Antibody Fv variants against the Algoriphagus ParE toxin

The target was the ParE toxin of the type II toxin-antitoxin system parDE from Algoriphagus.

Target sequence: MNHQVLLKPEAEIDLREIFEWYDGKMLGLGDKFLEDFYSKINQVKNFPHSYQVHYKKFRFAFLTKFPVSIHFVIEERRVAVLGIFPTAGNPANWS

Starting Fv, numbered sequentially along each chain: VH: EVQLVQSGAEVKKPGASVKVSCKASGYTFTDYMMHWVRQAPGQGLEWIGGIIIESGRTKYRQKFQGRVTMTADTSTSTVYMELSSLRSEDTAVYYCARTIPNLDPIFHVEALEVWGQGTLVTVSS VL: DVQVTQSPSSLSASVGDRVTITCRSSQSEYQQALPVLASWYLHKPGKAPQLLIYENSNRASGVPDRFSGSGSGTDFTLTISSLQPEDFATYYCMQRLVGAHTFGQGTKVEIK

Folding the sequences together gives this model.
């Protein structure tokens, strides 16, 4: 209600790749990941300042069920999601 | 002065591949996304996918995943779309389209403002 | 997989008529967390599509003010306030949805 949440194009690609990775592990697991993601996005939309600034303006929100973080900044009345990243357990994504 | 000029019409047999080019001019090529849209005879517009020119990262509609590859050559300001394992239902006019100018340093407006002239790809035996 | 449905699929109208076309997606949960962004295109046979409206309600450069867009959530509307001879065409909405962009099936506007 307080902020519009928008995904940078790169973050939209991140989201799809993570969905496909989970659904490739077990059919339907990508849908469970999306449920966790949208639940967290709604919390960020309503309380974006409750997430501490980490580096410069960047804030991180962690999903509840999946080891995935949402990286965002707050600009005026918008929350800009800059990236969506696994937090652990996938060496291919950690280069 | 902004232009997207596509390669010429192609006739292909089922099972072959086609690679359509889209040469951009009149703007800073790496500042925009490029998308591909097709229209089969008697059908509506269908989004195929897009490429972020600066990073080379792509997103494709699920039905094309595994059959389509989009690439960009920044030295020639050219985007390519390759579609493999062609079927008769892939007969269509294929368009490249550039997004509206980005006035927000963080977000891209993904509405499709500038369109190429279209490339007819005919798949027949 | 998100579906985008335009209504009506076709219509007949006269010059000077007010025309309204709607565009809906099947995805309701996205409207609570992430905004859906819609754009509208005019398409005539043998020509490339032309952008009319972007980000729900903004007219593209050079588009006459008889074209207007509105809507939010998953429901969007294109209105042509006074139809002109050059406006007989097929109209498409495209919704920007997370992970993909999806065109509606189109609305053909024909002369009565």
């Amino acid at each position: 209600m307080n902020h519009q949440v928008l995904l940078k194009p790169e973050a939209e690609i991140d989201l799809r790749e993570i969905f496909e990775w989970y659904d490739g592990k077990m059919l339907g697991l990508g849908d469970k990941f999306l449920e966790d993601f949208y639940s967290k996005i709604n919390q960020v939309k309503n309380f974006p300042h409750s997430y501490q600034v980490h580096y410069k303006k960047f804030r991180f929100a962690f999903l509840t069920k999946f080891p995935v973080s949402i990286h965002f900044v707050i600009e005026e009345r918008r929350v800009a999601v800059l990236g969506i990243f696994p937090t652990a357990g996938n060496p291919a994504n950690w280069s | 002065e902004v232009q997207l000029v596509q390669s010429g019409a192609e006739v292909k047999k089922p099972g072959a591949s086609v690679k359509v080019s889209c040469k951009a001019s009149g703007y800073t090529f790496t500042d925009y996304m490029m998308h591909w849209v097709r229209q089969a005879p008697g059908q509506g517009l269908e989004w195929i996918g897009g490429i972020i020119i600066e990073s080379g990262r792509t997103k494709y509609r699920q039905k094309f995943q595994g059959r389509v590859t989009m690439t960009a050559d920044t030295s020639t300001s050219t985007v390519y779309m390759e579609l493999s394992s062609l079927r008769s239902e892939d007969t269509a006019v294929y368009y490249c389209a550039r997004t509206i100018p980005n006035l927000d340093p963080i977000f891209h407006v993904e509405a499709l403002e500038v369109w190429g002239q279209g490339t007819l790809v005919t798949v027949s035996s | 997989d998100v579906q985008v449905t335009q209504s009506p699929s076709s219509l007949s109208a006269s010059v000077g008529d007010r025309v309204t076309i709607t565009c809906r997606s099947s995805q309701s949960e996205y409207q609570q967390a992430l905004p859906v962004l819609a754009s509208w295109y005019l398409h005539k046979p043998g020509k490339a599509p032309q952008l009319l409206i972007y980000e729900n309600s903004n007219r593209a450069s050079g588009v006459p003010d008889r074209f207007s867009g509105s809507g939010s959530g998953t429901d969007f509307t294109l209105t042509i306030s006074s139809l002109q001879p050059e406006d007989f065409a097929t109209y498409y909405c495209m919704q920007r949805l997370v992970g993909a962009h999806t065109f509606g099936q189109g609305t053909k506007v024909e002369i009565k």

All structures and outcomes described here were computed predictions rather than measurements.

The first mutant carried light Val98Ala, in CDR-L3, where the valine only grazed target Leu7, Leu15 and Tyr38. Predicted binding went down sharply relative to the starting design, which remained the running best. The mutant could not be placed reliably on the target. Such faint contacts hardly explained so large a loss, although the branched side chain may have helped shape the loop.

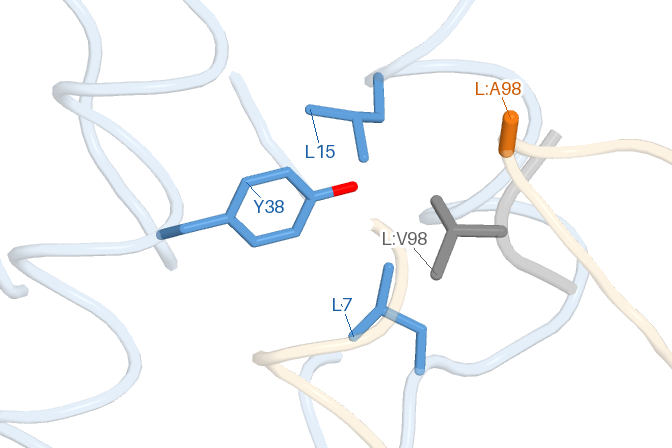
Light Val98Ala overlaid on the earlier pose, with the old side chain gray, the new one orange and target Leu7, Leu15 and Tyr38 blue. In every panel, a dashed line is a polar contact in that particular model; a bond that most other predictions lack is treated as absent in the text.

The next mutant combined heavy Ile52Gln, light Pro35Asn and light Arg96His. The isoleucine had rested against target Pro9 and Glu10, and the proline against target Gln4 and Leu6. The arginine had hydrogen-bonded to the backbone of target Leu7 and formed a salt bridge with target Glu12. With these changes in place, the binder was predicted to fall far short of the running best. No dependable complex emerged, and the loss could not be assigned to any one change.

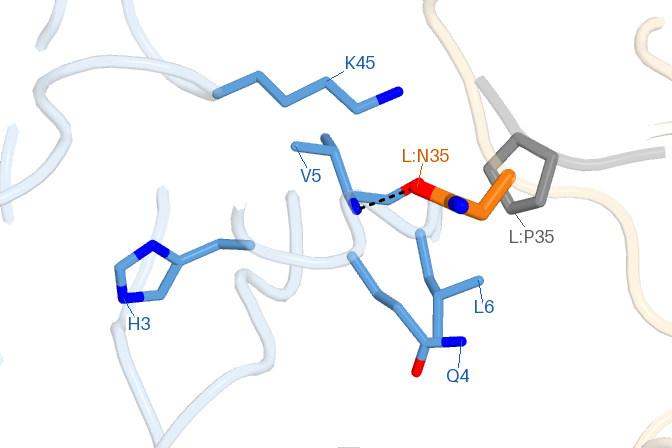
Light Pro35Asn with target Gln4, Val5, Leu6 and Lys45.

Light Leu34Tyr enlarged a CDR-L1 residue that lay among target Val5, Leu7, Tyr38 and Ile41, a hydrophobic patch spanning a strand and a helix. The change was predicted to weaken binding and was dropped. The tyrosine gained a hydrogen bond to target Glu12 but lost Ile41, while light Pro35 came away from target Gln4 and Leu6. The larger ring probably fitted poorly and displaced its neighbour.

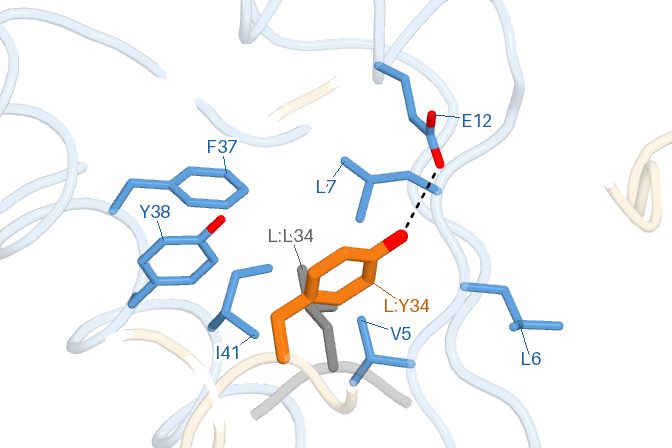
Light Leu34Tyr among target Val5, Leu7, Glu12, Tyr38 and Ile41.

Heavy Ile106Val shortened a CDR-H3 side chain that touched Val73 and Glu75 on a target strand. It probably made little difference to predicted binding and was not kept. The valine met target Ala80 instead, so one small hydrophobic contact may have stood in for another.

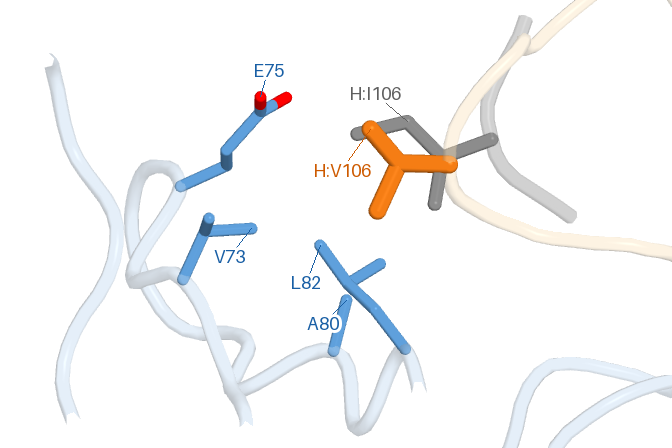
Heavy Ile106Val near target Val73, Glu75, Ala80 and Leu82.

Heavy Ile52Asn put an amide in CDR-H2, where isoleucine covered Pro9 and Glu10 at the start of a target helix. Computed binding went down steeply, and the change was discarded. There was no trustworthy bound structure to inspect, but a polar group plausibly made a poor partner for the proline ring. The earlier combination containing glutamine here was consistent with that reading.

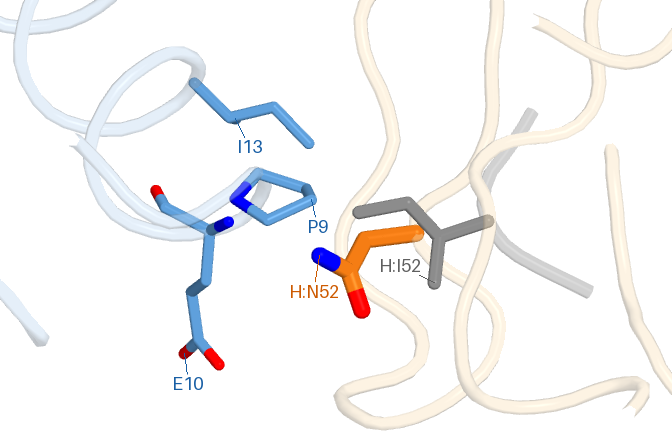
Heavy Ile52Asn beside target Pro9, Glu10 and Ile13.

Heavy Arg57Asp reversed the charge of a CDR-H2 residue that lay across target Ile13 and formed salt bridges with target Asp14 and Glu17. With aspartate in place, the modelled binder greatly underperformed the running best and had no reliable placement. The likely cause was the loss of both bridges, together with repulsion from the acidic face of the helix.

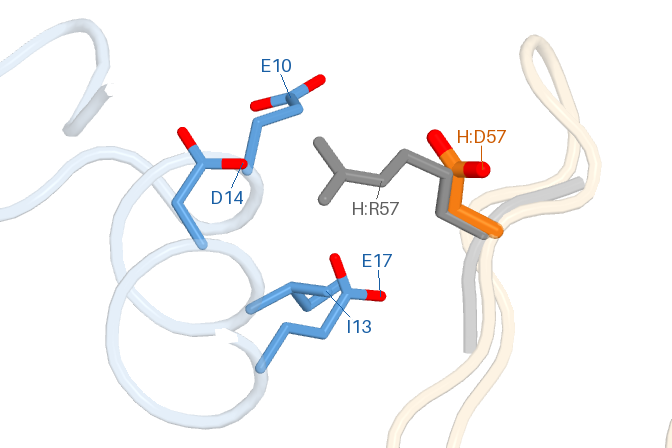
Heavy Arg57Asp overlaid on the earlier pose, near target Ile13, Asp14 and Glu17.

Heavy Arg57Phe exchanged the same arginine, the partner of target Asp14 and Glu17, for an uncharged ring. In our computational screen it was predicted to weaken binding severely, so the arginine stayed. The bound arrangement was again uncertain. Because phenylalanine brought no repelling charge, losing the arginine's own interactions appeared to be damaging enough.

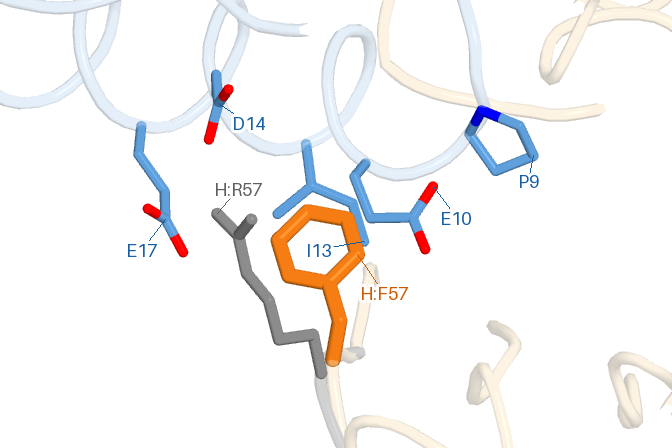
Heavy Arg57Phe overlaid on the earlier pose, near target Ile13, Asp14 and Glu17.

Light Gln32Glu added a negative charge to CDR-L1, where the glutamine just brushed target Asn42 and Lys45. It was expected to make no real difference to binding and was not adopted. The glutamate held no lasting contact with the target, which suggested that it faced solvent instead of pairing with the lysine.

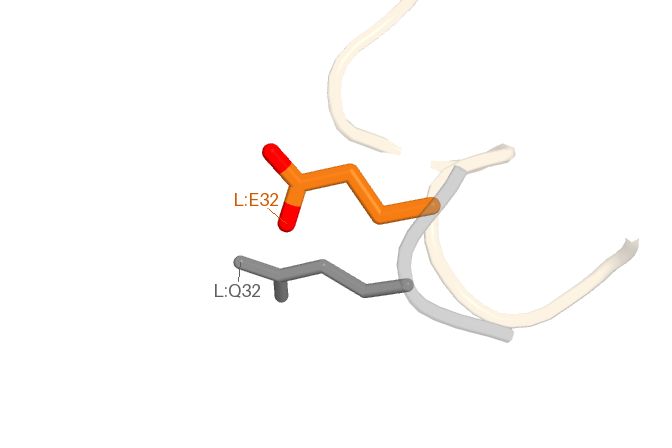
Light Gln32Glu, with no target residue close enough to draw.

Heavy Phe107Met replaced a CDR-H3 ring that sat against target Leu6, Arg78 and Ala80. Predicted binding stayed about level, and the starting design remained the running best. Methionine retained only the contact with target Leu6, so the ring's other contacts seemed to contribute little.

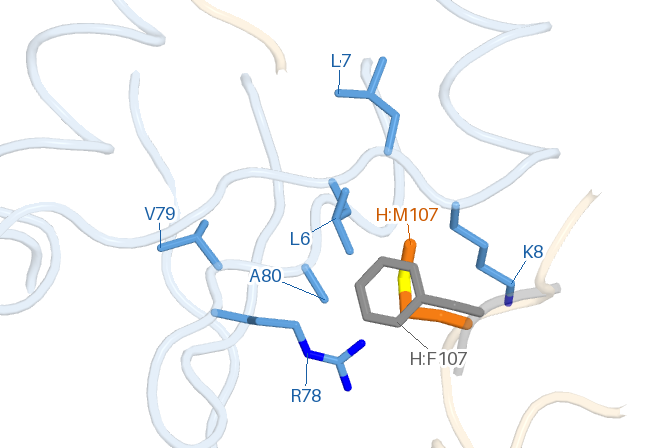
Heavy Phe107Met with target Leu6, Arg78 and Ala80.

Light Arg96Gln removed the CDR-L3 charge that engaged target Glu12 and the backbone of target Leu7. With glutamine in place, the binder was predicted to outperform the running best and took its place. The glutamine made no persistent target contact. Elsewhere, light Glu55 gained a salt bridge to target Arg78, and heavy Phe107 lost touch with target Ala80. The benefit may have been indirect, since the local contacts did not explain it.

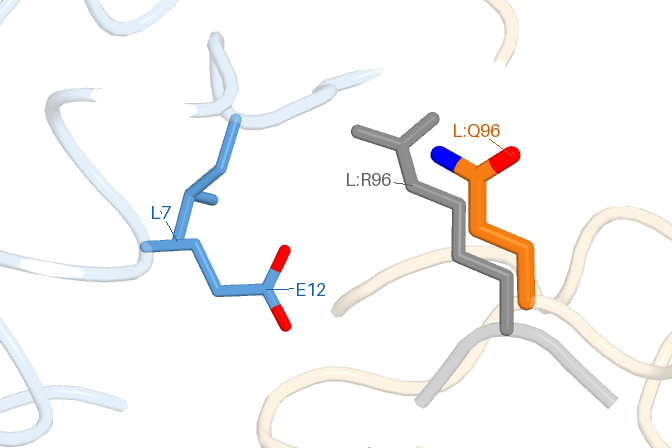
Light Arg96Gln near target Leu7 and Glu12.

On that background, heavy Phe107Lys put a charged chain where the ring touched target Leu6 and Arg78. It was predicted to leave binding essentially unchanged and was not carried forward. The lysine only skimmed target Arg78, another sign that this position was tolerant.

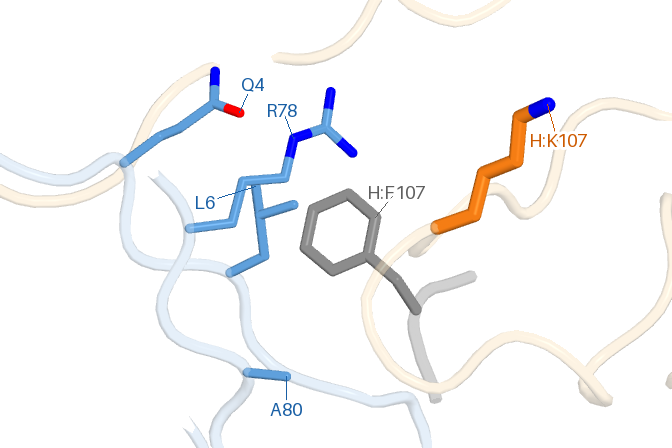
Heavy Phe107Lys with target Gln4, Leu6, Arg78 and Ala80.

Heavy Thr58Gln, heavy Ile106Trp and light Val98Asn were made together. The threonine's backbone had hydrogen-bonded to target Arg16, the isoleucine had touched target Val73, Glu75 and Ala80, and the valine had leaned on target Leu7. The set greatly impaired predicted binding and was rejected. No credible complex was available to show why. Light position 98 was a suspect, given the alanine result, but the other changes could not be excluded.

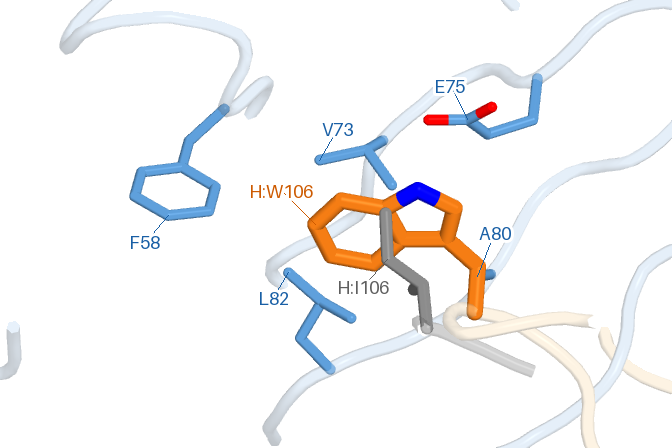
Heavy Ile106Trp overlaid on the earlier pose, near target Val73, Glu75, Ala80 and Leu82.

Heavy Ile106Tyr, light Gln96Arg and light Gly99Phe were also made together. The isoleucine had lain against target Val73, Glu75 and Ala80, the glutamine had lacked a regular partner, and the glycine's backbone had hydrogen-bonded to target Glu12. Predicted binding went up by a wide margin, and this mutant became the running best.

The tyrosine kept the isoleucine's contacts and reached target Leu82, while the restored arginine regained target Leu7 and Glu12. The phenylalanine settled among target Leu15, Arg16, Phe19 and Leu34, with its backbone hydrogen-bonded to that Arg16. Covering more hydrophobic surface at both sites probably outweighed the polar links lost at target Glu10 and Arg78, though this mutant could not separate the contributions.

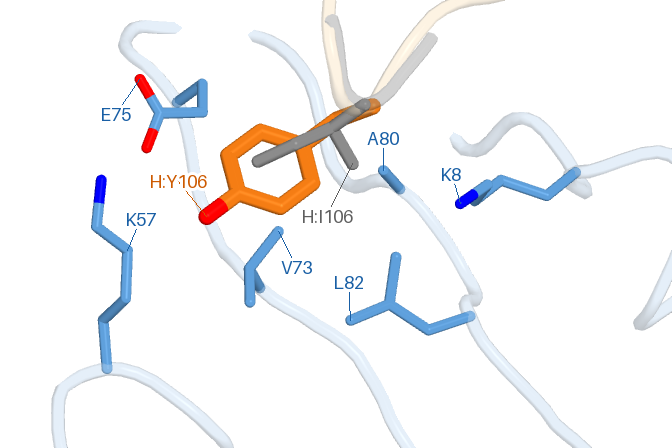
Heavy Ile106Tyr among target Val73, Glu75, Ala80 and Leu82.

Heavy Arg57Tyr altered the arginine that still spanned target Ile13, Asp14 and Glu17. With tyrosine in place, the binder was computed to lag far behind the running best. The ring lay against target Glu10 and Ile13, but both salt bridges were gone. Alongside the aspartate and phenylalanine results, this suggested that packing could not replace the positive charge.

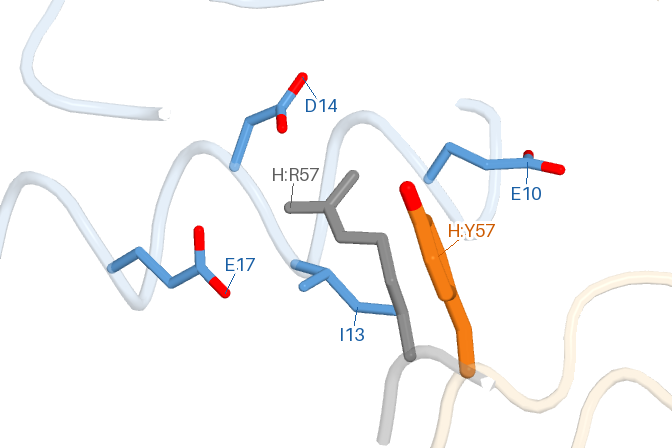
Heavy Arg57Tyr beside target Glu10, Ile13, Asp14 and Glu17.

Light Arg96Asn replaced the restored arginine, which bonded to target Glu12 and the target Leu7 backbone. The screen predicted roughly unchanged binding, and the arginine was retained. Asparagine found no stable partner, although hydrogen bonds appeared from the heavy Pro105 backbone to target Lys8 and from light Tyr30 to target Glu35. As with glutamine, the salt bridge looked dispensable.

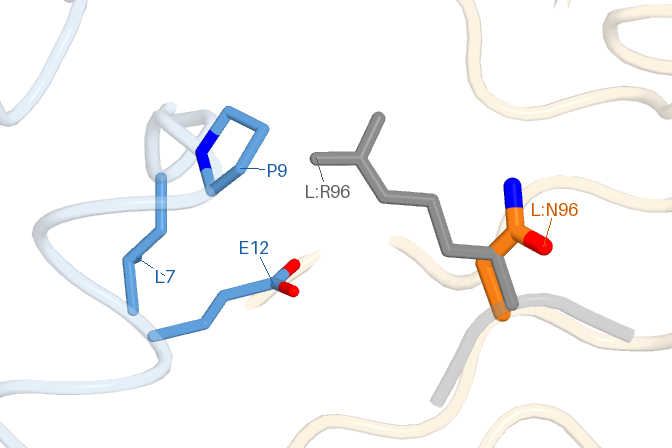
Light Arg96Asn near target Leu7, Pro9 and Glu12.

Light Tyr30Arg changed a CDR-L1 ring that rested on Leu34, Glu35 and Tyr38 of a target helix. It probably left modelled binding much as it was, and was not kept. The arginine touched target Phe19 and Leu34, formed a salt bridge with target Asp31 and made a backbone hydrogen bond to target Tyr38. These seemed an even trade for the ring's packing.

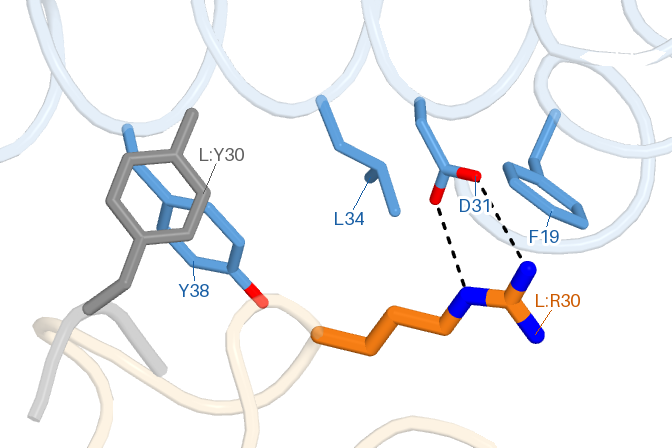
Light Tyr30Arg near target Phe19, Asp31, Leu34 and Tyr38, with the old binder overlaid on the new pose.

Heavy Tyr106Thr shrank the side chain covering target Val73, Glu75, Ala80 and Leu82. Predicted binding went down, so the tyrosine stayed. Threonine held on to target Glu75 and Ala80 but lost Val73 and Leu82. Since the similarly sized valine had been tolerated in place of isoleucine, the loss may have reflected the tyrosine's extra reach, the threonine's polarity, or both.

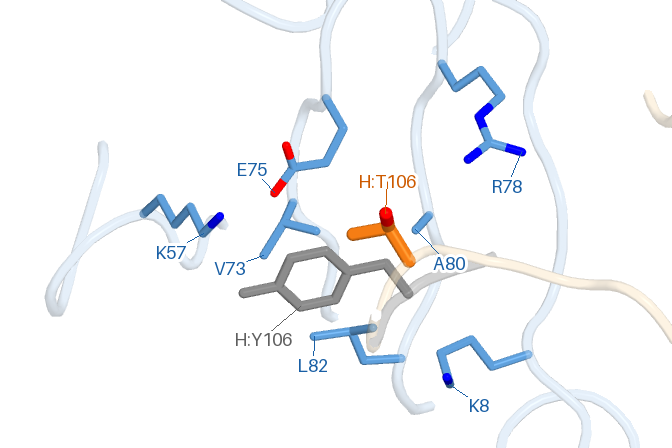
Heavy Tyr106Thr with target Val73, Glu75, Ala80 and Leu82.

Light Pro35Asp replaced the CDR-L1 proline that lay on Gln4 and Leu6 of a target strand. With aspartate in place, the binder was predicted to outperform the running best, and the change was kept. The new residue still touched target Gln4, hydrogen-bonded to the target Val5 backbone through both its backbone and its side chain, and formed a salt bridge with target Lys45. Proline lacks a backbone NH, so the change probably allowed strand-like pairing as well as a charge match.

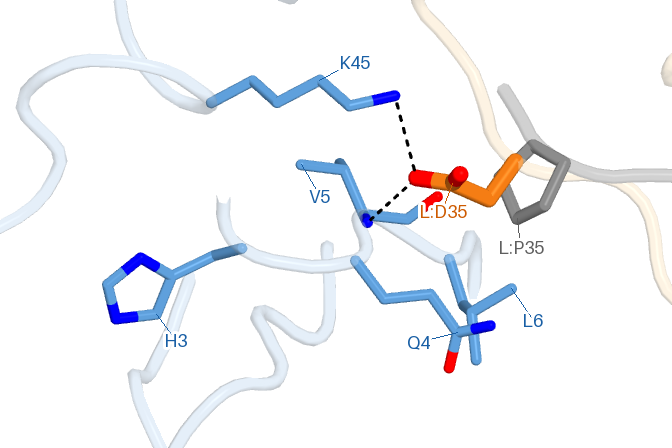
Light Pro35Asp with target Gln4, Val5, Leu6 and Lys45.

That mutant was the best overall, with a confidently modelled interface and predicted binding far better than that of the start. It differed from the starting design by heavy Ile106Tyr, light Pro35Asp and light Gly99Phe.

Final Fv: VH: EVQLVQSGAEVKKPGASVKVSCKASGYTFTDYMMHWVRQAPGQGLEWIGGIIIESGRTKYRQKFQGRVTMTADTSTSTVYMELSSLRSEDTAVYYCARTIPNLDPYFHVEALEVWGQGTLVTVSS VL: DVQVTQSPSSLSASVGDRVTITCRSSQSEYQQALDVLASWYLHKPGKAPQLLIYENSNRASGVPDRFSGSGSGTDFTLTISSLQPEDFATYYCMQRLVFAHTFGQGTKVEIK

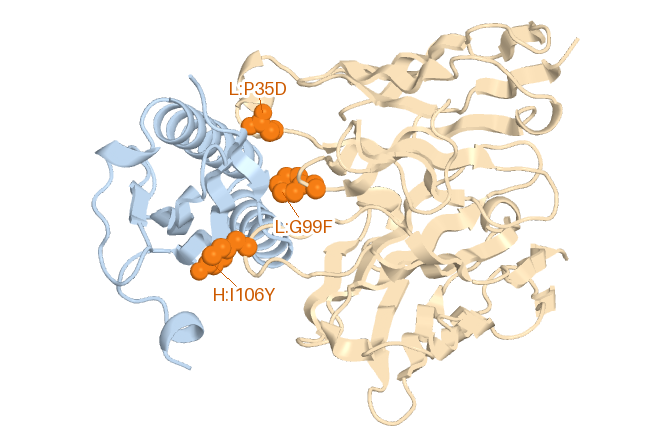
The final complex, with the target pale blue, the binder pale orange and side chains that differ from the start as orange spheres.

Along the target helix carrying Pro9, Asp14 and Glu17, the predictions favored hydrophobic isoleucine at heavy 52 and positively charged arginine at heavy 57. Over target Val73 and Leu82 they favored the long reach of tyrosine at heavy 106. In the light chain they preferred leucine at 34 for the patch around target Leu7 and Ile41, aspartate at 35 for the target Val5 backbone and Lys45, and valine at 98. Phenylalanine at light 99 appeared to suit the hydrophobic surface around target Leu15 and Phe19, although it was never tested alone.

Heavy 107 and light 30 and 32 tolerated the replacements tried, and light 96 did not need its salt bridge, so a visible contact was not always an important one. The changes the predictions argued against were an acidic or aromatic residue at heavy 57, a small polar one at heavy 52 or 106, a bulky ring at light 34, and trimming light 98 to alanine.